Client: The target is a MazF-family toxin from a Pediococcus toxin-antitoxin system. Its sequence: MKINDIATAFVRYLKFDDGKRRPILIVKVKNEFVLAFKITSKFASKSKSVRKNYFEITQWKKANLKKPSWVNLNAQPLEFPIKMVGKSFGHLSEKDRVSFYEFLKKRY

The starting nanobody: QVQLQESGGGLVQAGGSLRLSCATSTHISSFVAMAWFRQAPGKEREFVAVLFIAEDVTDYANSVKNRFTISRDNAKNTVYLQMNSLKPEDTAVYYCAALRTYTGYRNAEYYGNWGQGTQVTVSS

A model of the two together, with the target as the first chain:
Amino acid sequence: MKINDIATAFVRYLKFDDGKRRPILIVKVKNEFVLAFKITSKFASKSKSVRKNYFEITQWKKANLKKPSWVNLNAQPLEFPIKMVGKSFGHLSEKDRVSFYEFLKKRY
Amino acid sequence: QVQLQESGGGLVQAGGSLRLSCATSTHISSFVAMAWFRQAPGKEREFVAVLFIAEDVTDYANSVKNRFTISRDNAKNTVYLQMNSLKPEDTAVYYCAALRTYTGYRNAEYYGNWGQGTQVTVSS
Repeated sequence: MKINDIATAFVRYLKFDDGKRRPILIVKVKNEFVLAFKITSKFASKSKSVRKNYFEITQWKKANLKKPSWVNLNAQPLEFPIKMVGKSFGHLSEKDRVSFYEFLKKRY
Repeated sequence: QVQLQESGGGLVQAGGSLRLSCATSTHISSFVAMAWFRQAPGKEREFVAVLFIAEDVTDYANSVKNRFTISRDNAKNTVYLQMNSLKPEDTAVYYCAALRTYTGYRNAEYYGNWGQGTQVTVSS
């Protein structure tokens, strides 16, 4: 598992005691855990202030995603023990990796 | 307001064992994770162990790995910390905590609910 890999993790929404396996973008790898951001296809329904913190994965097909997708940077990164993370199934394209780095640089 | 109550602390000789309990006022499935932290005099509160409730996954600080085991009893809304092969360095106040997000499970700052703590003292 590497930085810029796309994998799945089960993520709960506690108010409904239900969860969803969803794609995540790996941004840091340690021996025991990873940091990741959620990937979502729900962009258009978000407010302007929320959308400005969404990074567009323009080459989502090359990343093996099934829909136009965004990386949600509105919250702190998720932190998972590695054993809670599913098998990597995709990887950001070179173009999207460069764009993502520039997007992060503007925020931090 | 969620209440967490630790019990089972005490004085024990080095090499001994203790089991801490943390009872909650709500069903433990209300949380993403439950964890134990500890604080020795003059030190910051440090991560000990976590249990991710739905996933039934655990993680441990390196200093306690293979000696401590976090577990649960859903019927009693209780989480346990089994502490074996205790060392004087394990002397601390132990805190139970609950986490509602996947952010920073090793960092006390992200835990929104805490117990009052229970003293564990390991004599040489």

Where does it sit?

Consultant: On a site formed mainly by target residues F10 to L14, E32 and F33, and Q76 to M84, mostly strands with bits of helix and loop. Numbering is sequential along each chain, without an antibody scheme. All structures and binding outcomes here are computed predictions, not laboratory measurements.

Client: In the first round, how do the binder mutations V32->I and A54->V look for binding?

Consultant: Promising: predicted binding improves. In CDR1, V32 touches target L14, while I32 reaches target R12 too. In CDR2, V54 rests against R12 as alanine does. Elsewhere, binder E55 gains contact with target F10 and binder T103 hydrogen-bonds to the target's P77 backbone, though binder Y102 loses its packing against target R12 and M84. The larger nonpolar side chains may fill space around R12, but neither can be credited alone. Both carry forward.

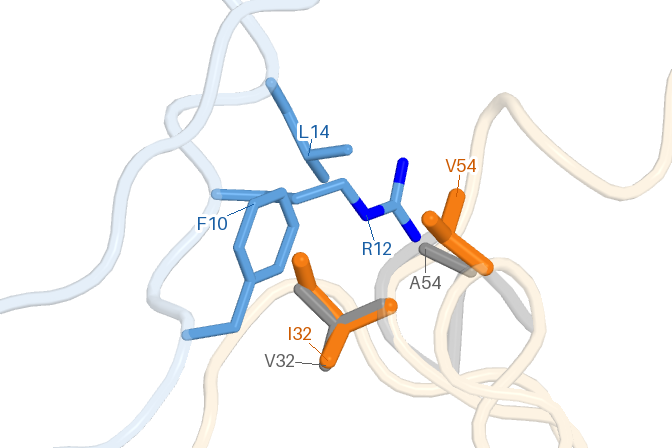
V32->I and A54->V with target F10, R12 and L14, showing old side chains in gray, new ones in orange and target residues in blue. Only one of the repeated predictions is pictured each time, with dashes for its possible hydrogen bonds; the text counts only contacts that most of the models share.

Client: Quick check on Y102->P: gain, loss, or wash?

Consultant: A large predicted loss. This CDR3 tyrosine lies against target V11, L78 and F80, hydrogen-bonds to the target's R12 backbone, and pairs backbone to backbone with target E79. With proline, the binder cannot be placed reliably. Proline lacks the aromatic ring, hydroxyl and backbone NH, so both packing and hydrogen bonding probably suffer.

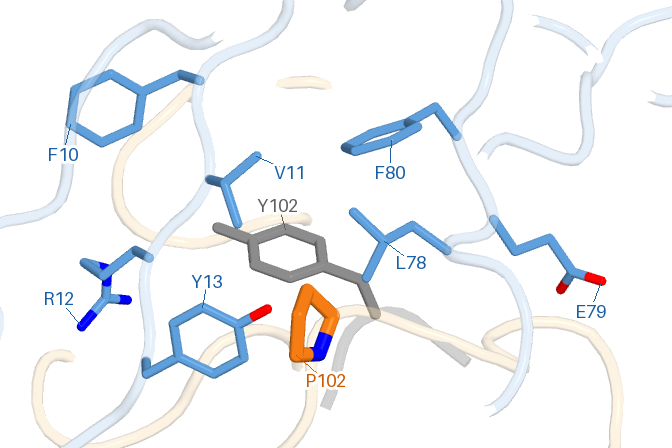
Y102->P with target V11, R12, L78, E79 and F80.

Client: What's the effect of F52->H with V57->I?

Consultant: Negative, and strongly so in the prediction. Both original CDR2 residues press against target P81 and M84, and V57 also meets target K83. The variant has no dependable pose. Histidine may be too polar for this patch, or isoleucine too bulky; the round cannot separate them.

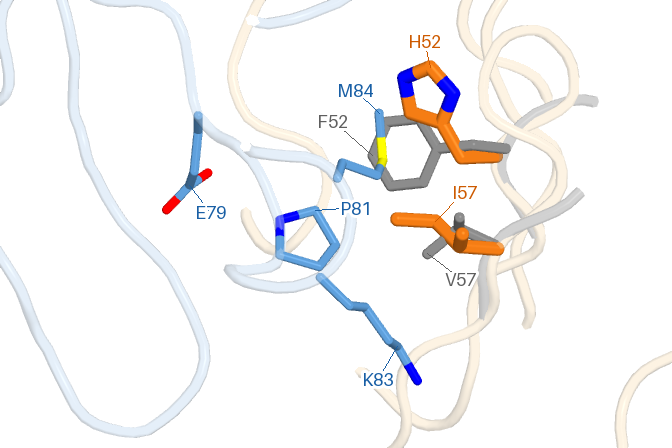
F52->H and V57->I, laid onto the earlier design's pose, with target P81, K83 and M84.

Client: I'm curious whether T103->I holds the target more firmly than the best design so far.

Consultant: Yes, more firmly, as modelled. This CDR3 position gives up its hydrogen bond to the target's P77 backbone but stays against target Q76, while binder Y110 now touches and hydrogen-bonds to Q76. Isoleucine is branched like threonine but nonpolar, and may settle the loop in a way that brings Y110 in. It joins I32 and V54 in the best design so far.

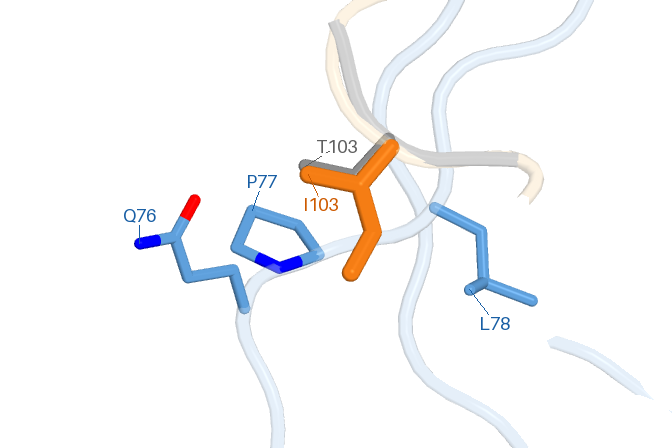
T103->I with target Q76, P77 and L78.

Client: How do S30->N and D56->G look?

Consultant: Unremarkable, with predicted binding about the same. Position 30 in CDR1 only grazes target L14 with either side chain, and position 56 in CDR2 makes no lasting contact before or after. Neither mutation is kept.

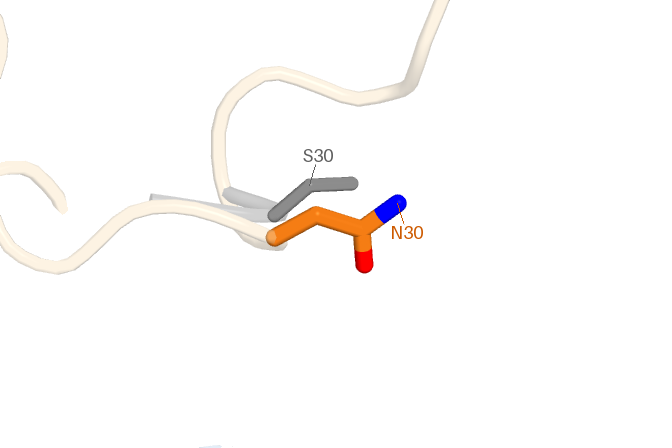
S30->N, with no target residue near enough to draw.

Client: T58->D with G104->H: gain, loss, or wash?

Consultant: A heavy loss in computed binding. In CDR2, D58 keeps threonine's backbone hydrogen bond to target K83 and adds a salt bridge to it. In CDR3, H104 keeps glycine's backbone hydrogen bond to target E79. These contacts don't explain the drop. The loop may need glycine's flexibility, or D58 may sit poorly beside the binder's acidic D59.

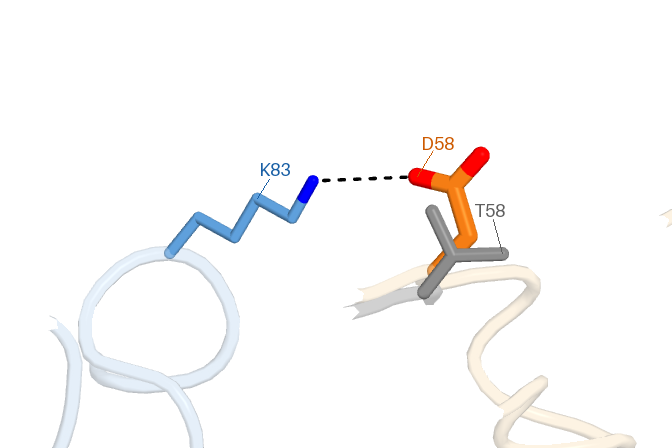
T58->D with target K83.

Client: What's the effect of S30->N alone?

Consultant: Neutral, by prediction. Asparagine, like serine, merely brushes target L14, so exchanging these small polar residues seems to matter little. S30 stays.

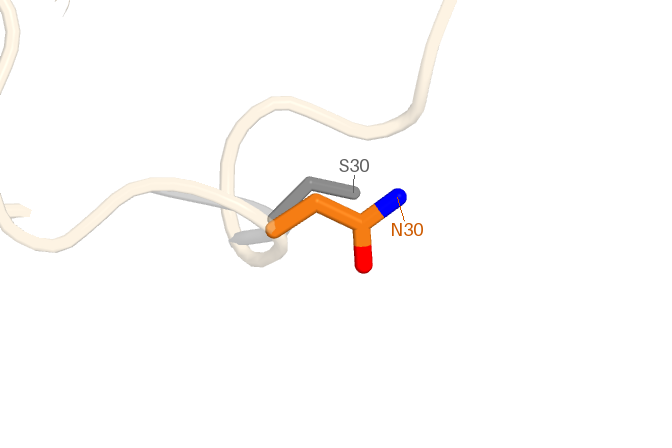
S30->N, with no target residue within drawing range.

Client: Do R106->F and Y110->N leave the target bound more firmly?

Consultant: No, far less firmly in the model. Both are in CDR3. F106 still meets target F33 but lacks arginine's backbone hydrogen bond to target E79, and N110 loses tyrosine's packing and hydrogen bond with target Q76. Binder Y105 also loses its backbone bond to E79 and its contact with target F80. Asparagine may be too short to reach, and the loop seems to loosen, but either mutation could be responsible.

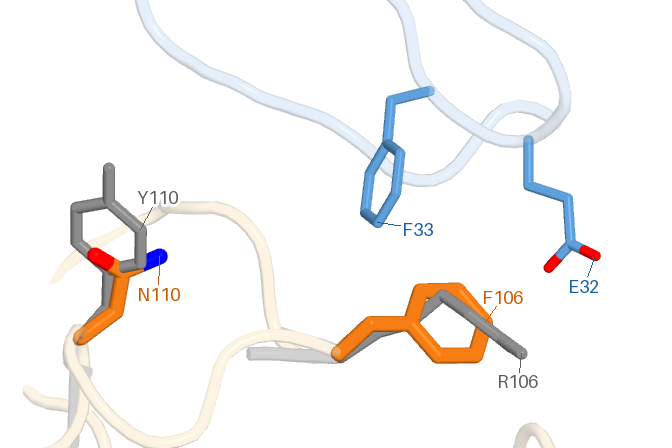
R106->F and Y110->N, with the old binder laid onto the new pose, beside target E32 and F33.

Client: How does D56->G look by itself?

Consultant: Expected binding is essentially unchanged. Neither aspartate nor glycine engages the target steadily from this CDR2 position, which suggests the charge is dispensable. D56 remains.

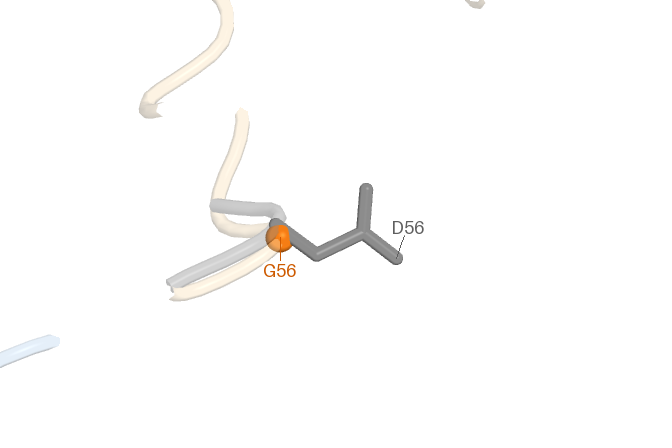
D56->G, with no target residue close enough to show.

Client: And A108->P: gain, loss, or wash?

Consultant: A predicted wash, so it isn't adopted. This CDR3 position has no stable target contact either way. Unlike position 102, it appears to tolerate a rigid proline, perhaps because no bond to the target depends on it.

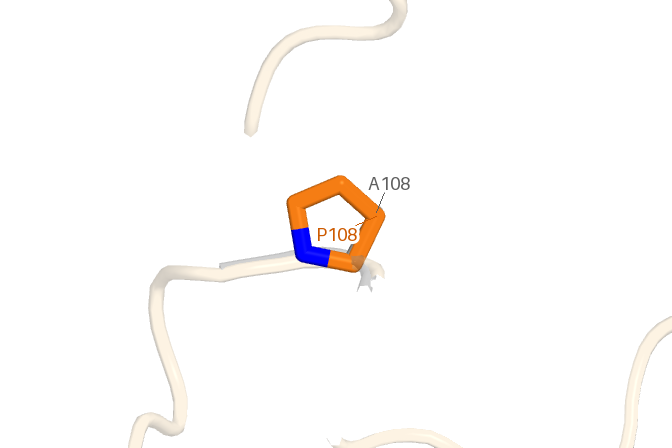
A108->P, with no target residue near enough to appear.

Client: What do D56->G and G112->A do together?

Consultant: Neutral, as computed. Neither position 56 in CDR2 nor position 112 in CDR3 holds a steady contact before or after, and the added methyl at 112 seems to be accommodated. Neither carries forward.

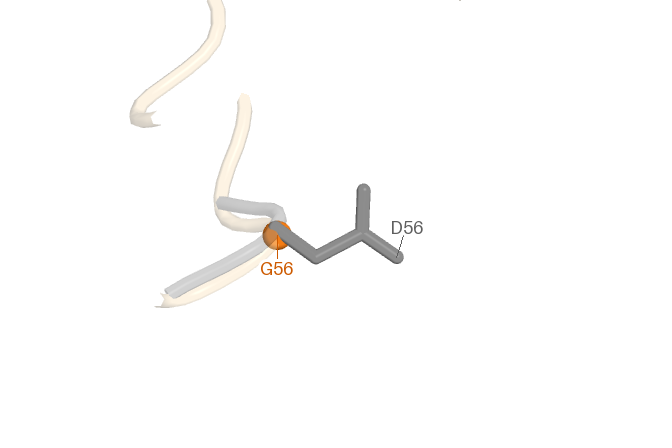
D56->G, with no target residue in drawing range.

Client: Is the hold firmer with F52->D and T58->I than in the best design so far?

Consultant: No, it is predicted to be far weaker. Originally, F52 covers target P81 and M84, and T58 bonds through its backbone to target K83. The variant yields no trustworthy pose. Putting a charge against that nonpolar patch is a plausible cause, consistent with the histidine round, although F52 is never changed alone.

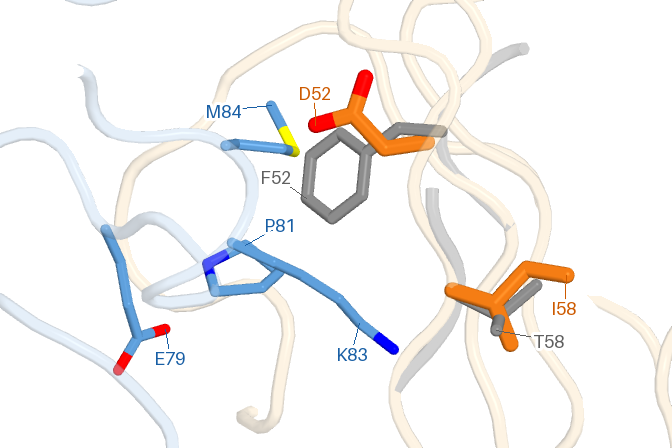
F52->D and T58->I, laid onto the earlier design's pose, with target P81, K83 and M84.

Client: How does S29->N look for binding?

Consultant: Unremarkable: modelled binding holds level. Both residues hydrogen-bond to target R12 through the CDR1 backbone, which probably explains why the side chain swap matters little. S29 is retained.

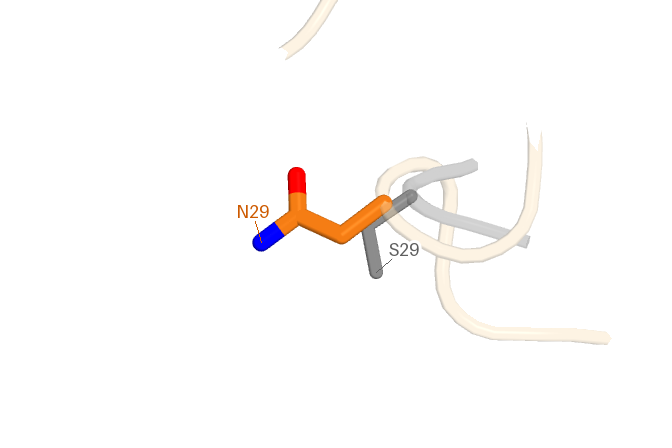
S29->N, with no target residue close enough to draw.

Client: Quick check on S30->N with E109->K: gain, loss, or wash?

Consultant: A wash in the prediction. Position 30 still just skims target L14, and position 109 in CDR3 has no persistent contact with either charge. Both mutations are set aside.

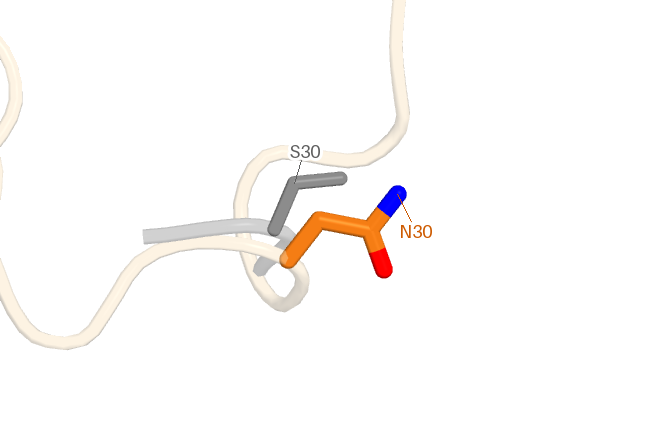
S30->N, with no target residue near enough to include.

Client: What's the effect of I32->E with D59->K?

Consultant: Sharply negative for predicted binding. Binder I32 nestles against target R12 and L14, while D59 in CDR2 lies near a like charge, the target's E32. On paper, lysine relieves that repulsion, yet no reliable pose emerges. Replacing the binder's nonpolar I32 with a charged residue may cost more than any such relief, but the two effects aren't isolated.

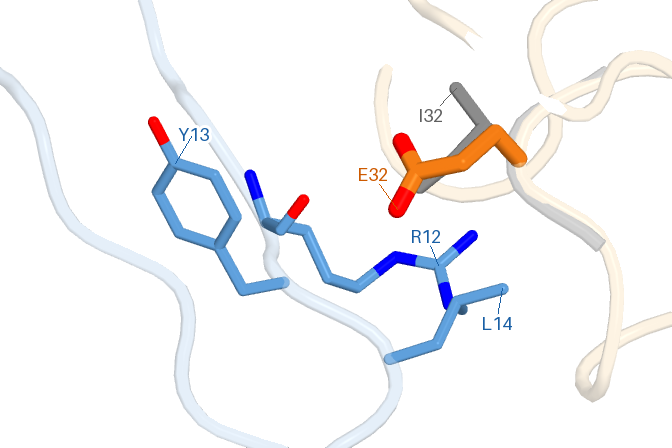
I32->E, laid onto the earlier design's pose, with target R12, Y13 and L14.

Client: I'm curious whether Y105->W leaves the target bound more firmly.

Consultant: No, much less firmly, by prediction. Y105 in CDR3 fits against target F33, E79, F80 and P81, and its backbone hydrogen-bonds to E79. Tryptophan loses the F80 contact, and its hydrogen bond goes to E79's backbone. Binder Y110 also stops packing against target Q76. The bigger ring probably fits poorly and shifts the loop.

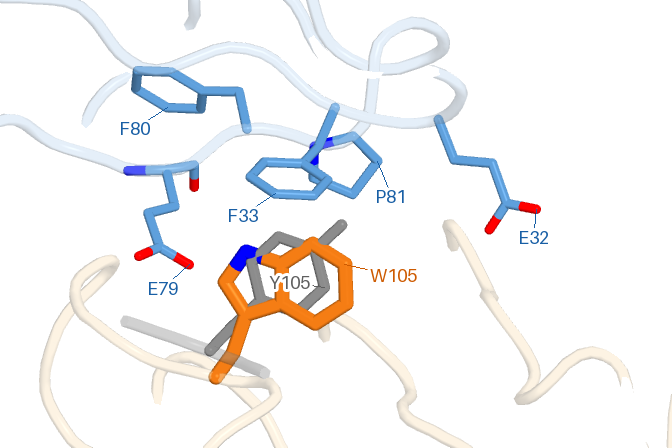
Y105->W with target F33, E79, F80 and P81.

Client: Which design comes out best overall?

Consultant: The one carrying V32->I, A54->V and T103->I. Its predicted binding is far better than the starting nanobody's, and its interface is modelled with confidence. Its sequence: QVQLQESGGGLVQAGGSLRLSCATSTHISSFIAMAWFRQAPGKEREFVAVLFIVEDVTDYANSVKNRFTISRDNAKNTVYLQMNSLKPEDTAVYYCAALRTYIGYRNAEYYGNWGQGTQVTVSS

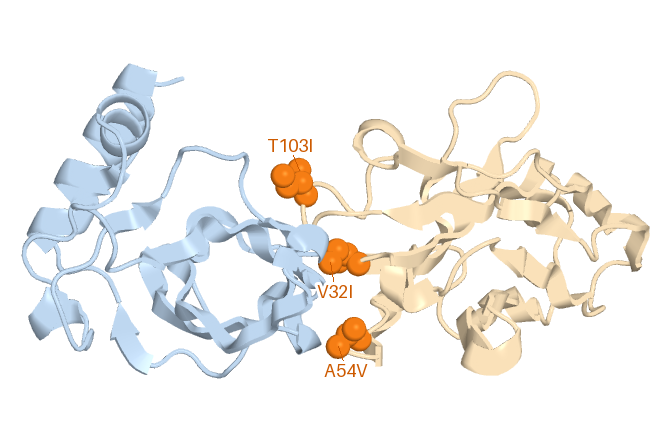
The whole final complex, with the target pale blue, the binder pale orange and side chains that differ from the start as orange spheres.

Client: So what does this target want from a binder?

Consultant: The predictions favor a CDR3 lying along target Q76 to P81, with backbone hydrogen bonds to target E79 from binder positions 102 and 104 to 106. They favor tyrosines at binder 102 and 105, and isoleucine at 103, which meets target Q76 alongside binder Y110. In the other loops, they favor nonpolar side chains: I32 and V54 around target R12, with I32 also on L14, and F52 and V57 over target P81 and M84.

In the binder, avoid proline at 102 and tryptophan at 105. Paired mutations also argue, less decisively, against polar or charged residues at 52, charge at 32, and replacing T58, G104, R106 or Y110. An extra salt bridge is no guarantee of improvement. Binder positions 29, 30, 56, 108, 109 and 112 tolerate the substitutions tried, but offer no predicted gain.